# Mutating a minibinder against a Marinifilaceae RNA-binding protein

The target is an RNA-binding protein from Marinifilaceae, or possibly one domain of it.

Target sequence: MRRSNTKKIDELIRQVLKENNLDGRLKEYELVNSWEKVIGKSVANATTEIYIRNRKLFVKVRSSVIRNELIMIREGLIRALNREAQANIIDDIVVR

Starting binder: HPASEEEKEKVKEIEEKLKRIVEESSPGNALVRALFFLAQLLIELFEKNKDNPKARKRLIRHLAEFLRAAKAVAAEEAAEKAAQ

This is the structural model for those sequences.
């Protein structure tokens, strides 16, 4: 279930990206916003940093067990996240 | 220049506050993490617009809007937990 602030914040984000000529970065926002859907709530709850730079998704997690799991499934994650964004946004995931 | 340094300090302050909100919020809060990610993009633009004071002021306003949005989401989470 989603809160009413979610719609307002999504609209704010999209407006800000448009006003700053960052429309092309919208797919990156959609990719990062889909992290919990793709990876599941447990791993998302352990995630402390997530961002895209130079076509790489940088992810920091609190647990070494989760880090090792992410490394093992990295290529499948790249495909799934790009599929959610409907574009080839990232070509690597760096887990820290 | 005092105004430019004041602007840089403000941007850094907003970034640090957003980082604390991310750390203190439910880790599964996708909106707070997305706001922080996008704030870093705006900070990059701020740094690239050294010769454009209007753009810098606009970007600081947008960063402040993201901080307020992140605070609102965090406050709703805290209020929901307290109201059990």
């Amino acid at each position: 279930m989603r809160r009413s602030n979610t719609k307002k914040i999504d609209e704010l984000i999209r407006q800000v990206l448009k006003e700053n000529n960052l429309d092309g970065r919208l797919k990156e926002y959609e990719l990062v916003n889909s992290w919990e859907k793709v990876i599941g709530k447990s791993v998302a709850n352990a995630t402390t940093e997530i961002y895209i730079r130079n076509r790489k998704l940088f992810v920091k997690v609190r647990s070494s067990v989760i880090r090792n799991e992410l490394i093992m499934i990295r290529e499948g994650l790249i495909r799934a996240l790009n599929r959610e964004a409907q574009a080839n946004i990232i070509d690597d995931i760096v887990v820290r | 220049h005092p105004a430019s340094e004041e602007e840089k300090e403000k941007v850094k302050e907003i970034e640090e506050k957003l980082k604390r909100i991310v750390e203190e919020s439910s880790p599964g809060n996708a909106l707070v993490r997305a706001l922080f990610f996008l704030a870093q993009l705006l900070i990059e633009l701020f740094e690239k617009n050294k010769d454009n004071p209007k753009a810098r002021k606009r970007l600081i306003r947008h960063l402040a809007e993201f901080l307020r949005a992140a605070k609102a989401v965090a406050a709703e989470e805290a209020a929901e937990k307290a109201a059990q």

All structures and outcomes here are computed, with binding predicted from a model's interface score rather than measured.

## Trial 1: Arg33→Asn

Arg33→Asn, in the binder's helix 2, leaves predicted binding about the same. Neither side chain keeps a steady hold on the target, which probably explains why the positive charge is dispensable here. The starting design remains the parent.

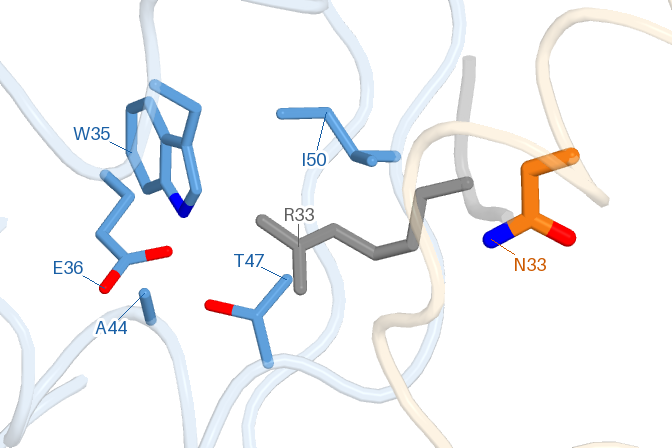
Arg33→Asn near target Trp35, Glu36 and Ala44, with the old side chain gray, the new one orange and target residues blue. In every panel, a dashed line is a polar contact in that particular model; only those that persist from model to model count as bonds in the text.

## Trial 2: Ala30→His, Ala34→Tyr, Arg58→Asn, Glu65→Val

This variant scores level with the parent and is not kept. In helix 2, Tyr34 extends alanine's contact with target Tyr29 to Val32 and Tyr51, while His30 only grazes the target. In helix 3, Val65 still packs against target Leu12. Asn58 loses the hydrogen bond to target Asn20, but binder His62 picks one up. Binder Leu31, Leu38 and Phe66 each lose some packing, so gains and losses may cancel.

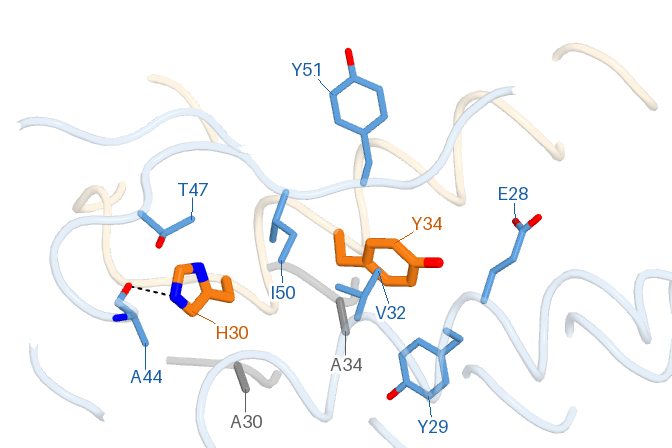
Ala34→Tyr and Ala30→His, with target Tyr29, Val32, Ile50 and Tyr51.

## Trial 3: Pro27→His, Gly28→Phe, His62→Leu, Ala72→Asn

Predicted binding is weaker, and the model cannot place the variant reliably. The parent's His62 packs against target Val16 and hydrogen-bonds to Glu19; a leucine side chain cannot make that bond. The other three positions only skim the target, although replacing proline and glycine could reshape the binder's loop.

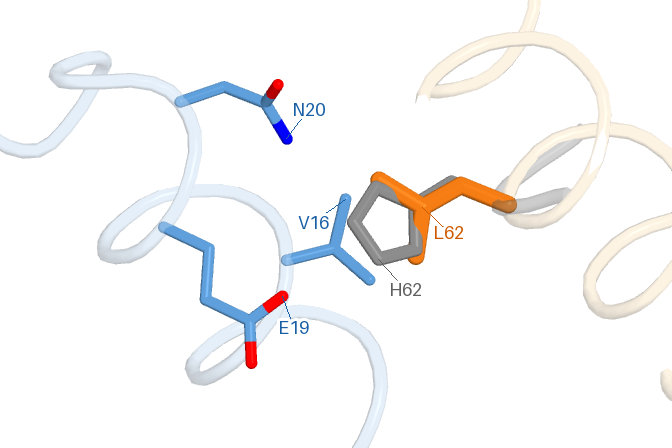
His62→Leu laid onto the parent's pose, beside target Val16, Glu19 and Asn20.

## Trial 4: Pro27→Asn, Gly28→Lys, Arg33→Leu, Arg58→Tyr

These mutations are predicted to impair binding, leaving the pose uncertain. Binder Arg33 has no steady contact to lose, but Arg58 hydrogen-bonds to target Asn20. Since trial 2 tolerates losing that bond, the altered proline–glycine loop is also a suspect.

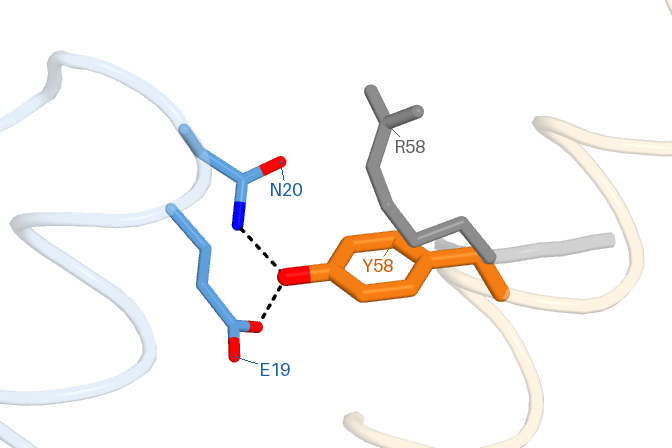
Arg58→Tyr beside target Glu19 and Asn20.

## Trial 5: Leu42→Val, Phe66→Tyr

The pair scores below the parent and yields no dependable pose. Binder Leu42 packs against target Val16, and Phe66 against Leu12, Ile13 and Val16. Valine shortens the reach to this hydrophobic patch, while tyrosine brings a hydroxyl that may find no partner there. Either could be costly.

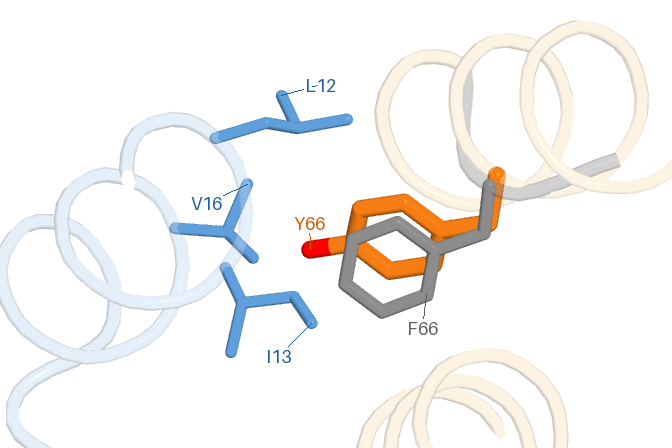
Phe66→Tyr overlaid on the parent's pose, with target Leu12, Ile13 and Val16.

## Trial 6: Gln40→Tyr, Phe66→Tyr, Glu76→Asp, Glu80→Asp

This design is inferior by the score, and its placement is unresolved. Tyr66 recurs, strengthening the suspicion against it without isolating it. In the parent, Gln40 has no steady contact, Glu76 hydrogen-bonds to target Asn5, and Glu80 forms a salt bridge with target Arg3. Aspartate keeps the charge but may fall short of those partners.

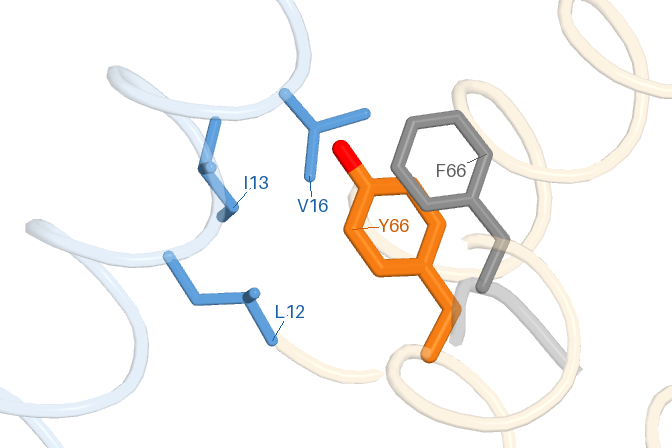
Phe66→Tyr against target Leu12, Ile13 and Val16.

## Trial 7: Gln40→Arg, Arg58→Asn

The modelled interface deteriorates, with no trustworthy pose. Binder Gln40 has no lasting contact, and Asn58 is tolerated in trial 2, so the contacts do not explain the result. The effect of giving up Arg58's bond to target Asn20 may depend on the accompanying mutations.

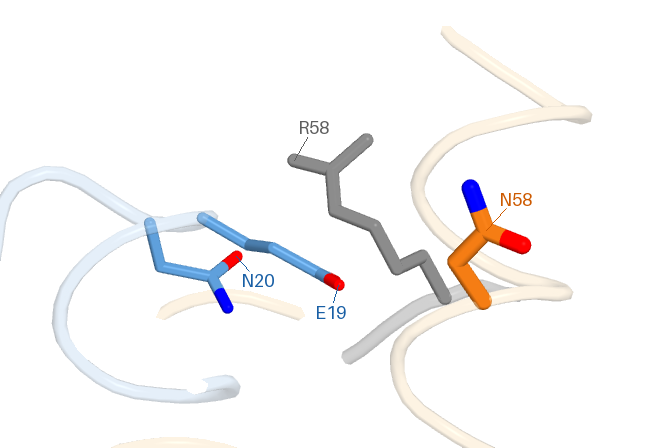
Arg58→Asn near target Glu19 and Asn20.

## Trial 8: Gly28→Ala, Arg58→Val, Leu59→Met, Glu80→Val

Together these weaken predicted binding, and the model settles on no clear arrangement. The two valines cannot reproduce Arg58's hydrogen bond to target Asn20 or Glu80's salt bridge with target Arg3. Binder Gly28 and Leu59 make only marginal contact, though the loop may need glycine's flexibility.

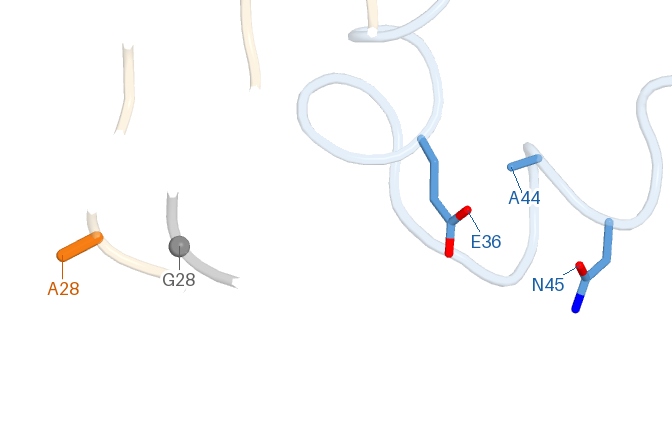
Gly28→Ala with target Glu36, Ala44 and Asn45.

## Trial 9: Arg33→Ile, Leu35→Ile, Glu77→Tyr, Glu80→Asp

The variant scores below the parent, again without a reliable pose. Binder Leu35 packs against target Ile9 and Ile13; isoleucine branches closer to the backbone and may fit less well. Asp80 shortens the side chain that pairs with target Arg3, while binder positions 33 and 77 have little contact to lose. The starting design is still the parent.

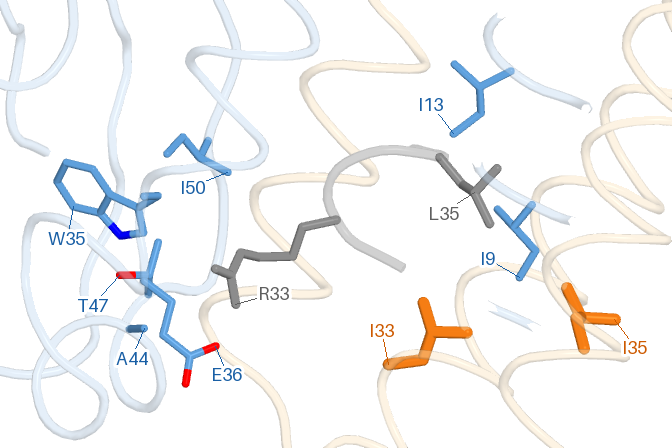
Leu35→Ile and Arg33→Ile laid onto the parent's pose, with target Ile9, Ile13, Trp35 and Glu36.

## Trial 10: Ala34→Leu, His62→Asn

Predicted binding is much stronger, and this variant becomes the parent. Leu34 keeps alanine's contact with target Tyr29 and also reaches Ile13, plausibly filling hydrophobic space. Asn62 still packs against target Val16, but hydrogen-bonds to Asn20 where histidine bonds to Glu19. Its small amide seems suited to this polar edge.

Elsewhere, binder Phe37 gains packing against target Tyr29, and Leu41 against Leu22, while binder Leu31 loses target Thr6 and Leu38 loses Tyr29. Neither mutation is tested alone, so the credit belongs to the pair.

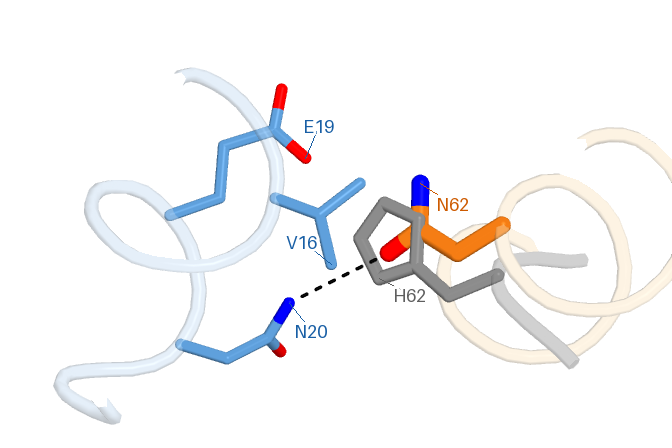
His62→Asn beside target Val16, Glu19 and Asn20.

## Trial 11: Leu41→Val, Leu59→Val, Glu65→Gln, Phe66→Leu

This set is superior by the score, and all four mutations pass into the new parent. Val41 retains packing against target Leu22 and Arg25, Val59 still brushes Asn20, and Gln65 stays against Leu12. Leu66 keeps Leu12 but gives up Ile13 and Val16.

Binder Phe37 gains target Arg25, while binder Leu38 and Leu45 lose Leu17 and Leu22, respectively. The contacts alone do not explain the gain; smaller side chains may let the helices settle more comfortably.

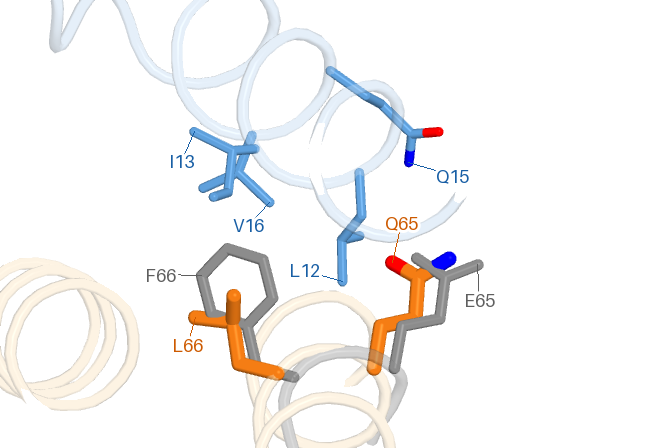
Phe66→Leu and Glu65→Gln, with target Leu12, Ile13, Gln15 and Val16.

## Trial 12: Arg33→Lys, Val41→Phe, Val59→Ala, Glu76→Ala

The modelled interface deteriorates sharply, so the parent stays. Ala76 loses both a salt bridge with target Arg3 and a hydrogen bond to Asn5. Phe41 meets the same target residues as valine, Leu22 and Arg25, but binder Phe37 loses Arg25, suggesting crowding. Lys33, like arginine, just grazes target Tyr29, and Ala59 no longer brushes Asn20. New contacts from binder Leu38 and Arg58 do not compensate.

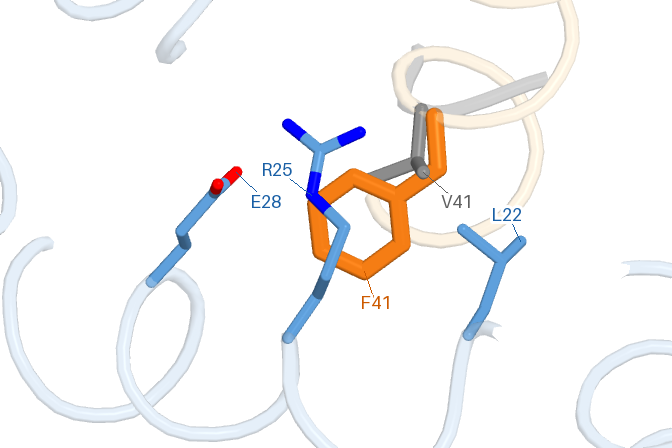
Val41→Phe with target Leu22, Arg25 and Glu28, the parent laid onto the variant's pose.

## Trial 13: Phe37→Tyr

Phe37→Tyr is predicted to improve binding and is carried forward. The ring in helix 2 still packs against target Arg25 and Tyr29, and the residue now hydrogen-bonds to the backbone of Arg25. Because this mutation is made alone, the gain can be assigned to it. The likely reason is that the added hydroxyl finds a partner at no cost to packing.

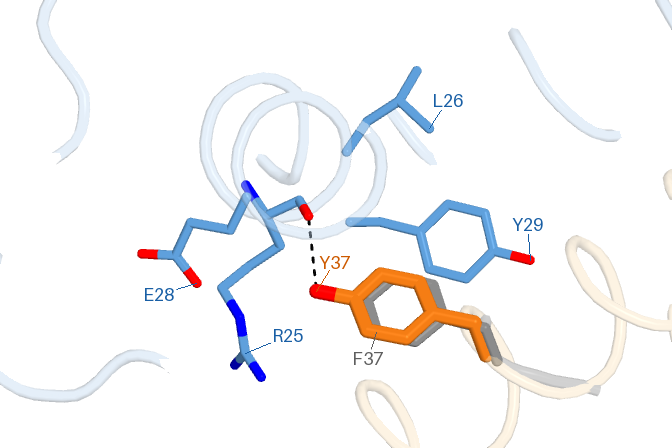
Phe37→Tyr among target Arg25, Leu26, Glu28 and Tyr29.

## Trial 14: Arg33→Gln, Tyr37→Ile, Arg58→Trp, Arg61→Trp

This variant scores far below the parent and cannot be placed with confidence. Ile37 lacks the ring and hydroxyl that engage target Arg25 and Tyr29. The bulky, neutral tryptophans replace Arg58, which packs against target Glu19 and hydrogen-bonds to Asn20, and Arg61, which forms a salt bridge with Glu19. These changes probably matter more than losing Arg33's glancing contact with target Tyr29.

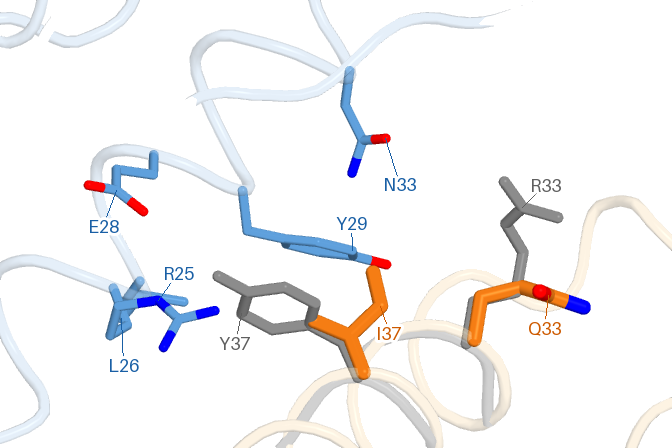
Tyr37→Ile and Arg33→Gln overlaid on the parent's pose, with target Arg25, Tyr29 and Asn33.

## Trial 15: Leu38→Ile, Val41→Leu, Arg58→Glu, Glu76→Gln

Predicted binding is much weaker. Ile38 keeps target Ile13 and adds Leu17, and Leu41 preserves packing against Leu22 and Arg25, so the visible losses are mainly polar. Glu58 disengages from target Glu19 and Asn20, perhaps repelled by Glu19's like charge. Gln76 only skims target Asn5, losing the hydrogen bond, and binder Leu34 loses its backbone bond to target Tyr29.

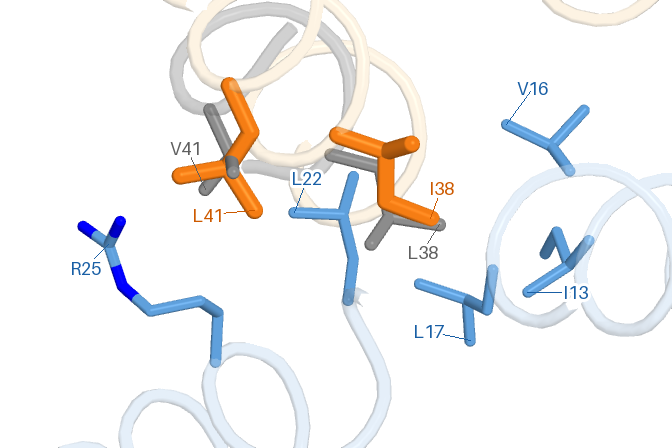
Val41→Leu and Leu38→Ile, with target Ile13, Leu17, Leu22 and Arg25.

## Trial 16: Leu35→Phe, Leu38→Phe, Glu44→Thr, Glu76→Leu

By the score this design is far inferior, and no reliable pose emerges. The parent's Leu35 packs against target Ile9 and Ile13, and Leu38 against Ile13; two aromatic rings may overfill that space. Thr44 cannot keep the salt bridge with target Arg25, nor Leu76 the hydrogen bond to Asn5. The individual costs cannot be separated.

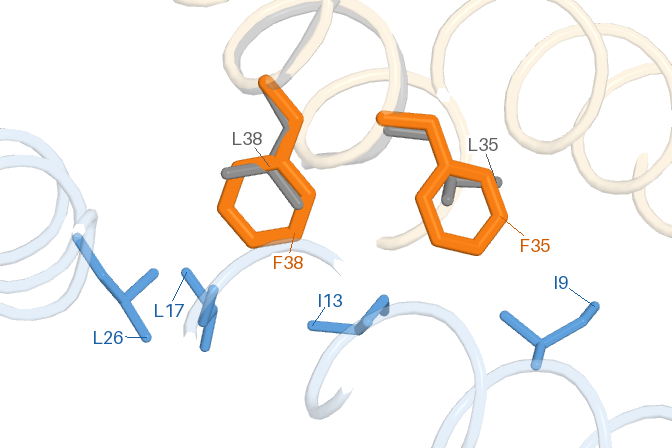
Leu38→Phe and Leu35→Phe laid onto the parent's pose, with target Ile9, Ile13, Leu17 and Leu26.

## The final design

The best design is the variant from trial 13, which scores far above the start and has a confidently modelled interface. It carries Ala34→Leu, Phe37→Tyr, Leu41→Val, Leu59→Val, His62→Asn, Glu65→Gln and Phe66→Leu.

Final binder: HPASEEEKEKVKEIEEKLKRIVEESSPGNALVRLLFYLAQVLIELFEKNKDNPKARKRVIRNLAQLLRAAKAVAAEEAAEKAAQ

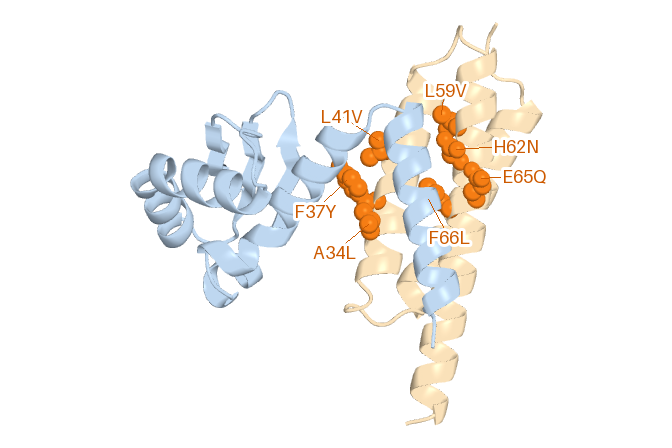
The final complex, with the target pale blue, the binder pale orange and side chains that differ from the start as orange spheres.

## What this target wants from a binder

The predictions favor aliphatic side chains of moderate size against the target's Ile9, Leu12, Ile13, Val16, Leu22 and Tyr29. The binder supplies leucines at 31, 34, 35, 38, 42 and 66, with Val41 and Ala69. The best-supported single choice is tyrosine at binder position 37, which packs against target Arg25 and Tyr29 and hydrogen-bonds to the backbone of Arg25.

Around this core, the predictions favor matched polar partners: binder Glu44 for target Arg25, Glu76 for Asn5, and Arg58, Arg61 and Asn62 for Glu19 and Asn20.

They disfavor variants with phenylalanine at binder positions 35, 38 or 41, tyrosine at 66, an acid at 58, or a replacement for Gly28 or Glu76. Each of these comes with other mutations, so the warnings are provisional.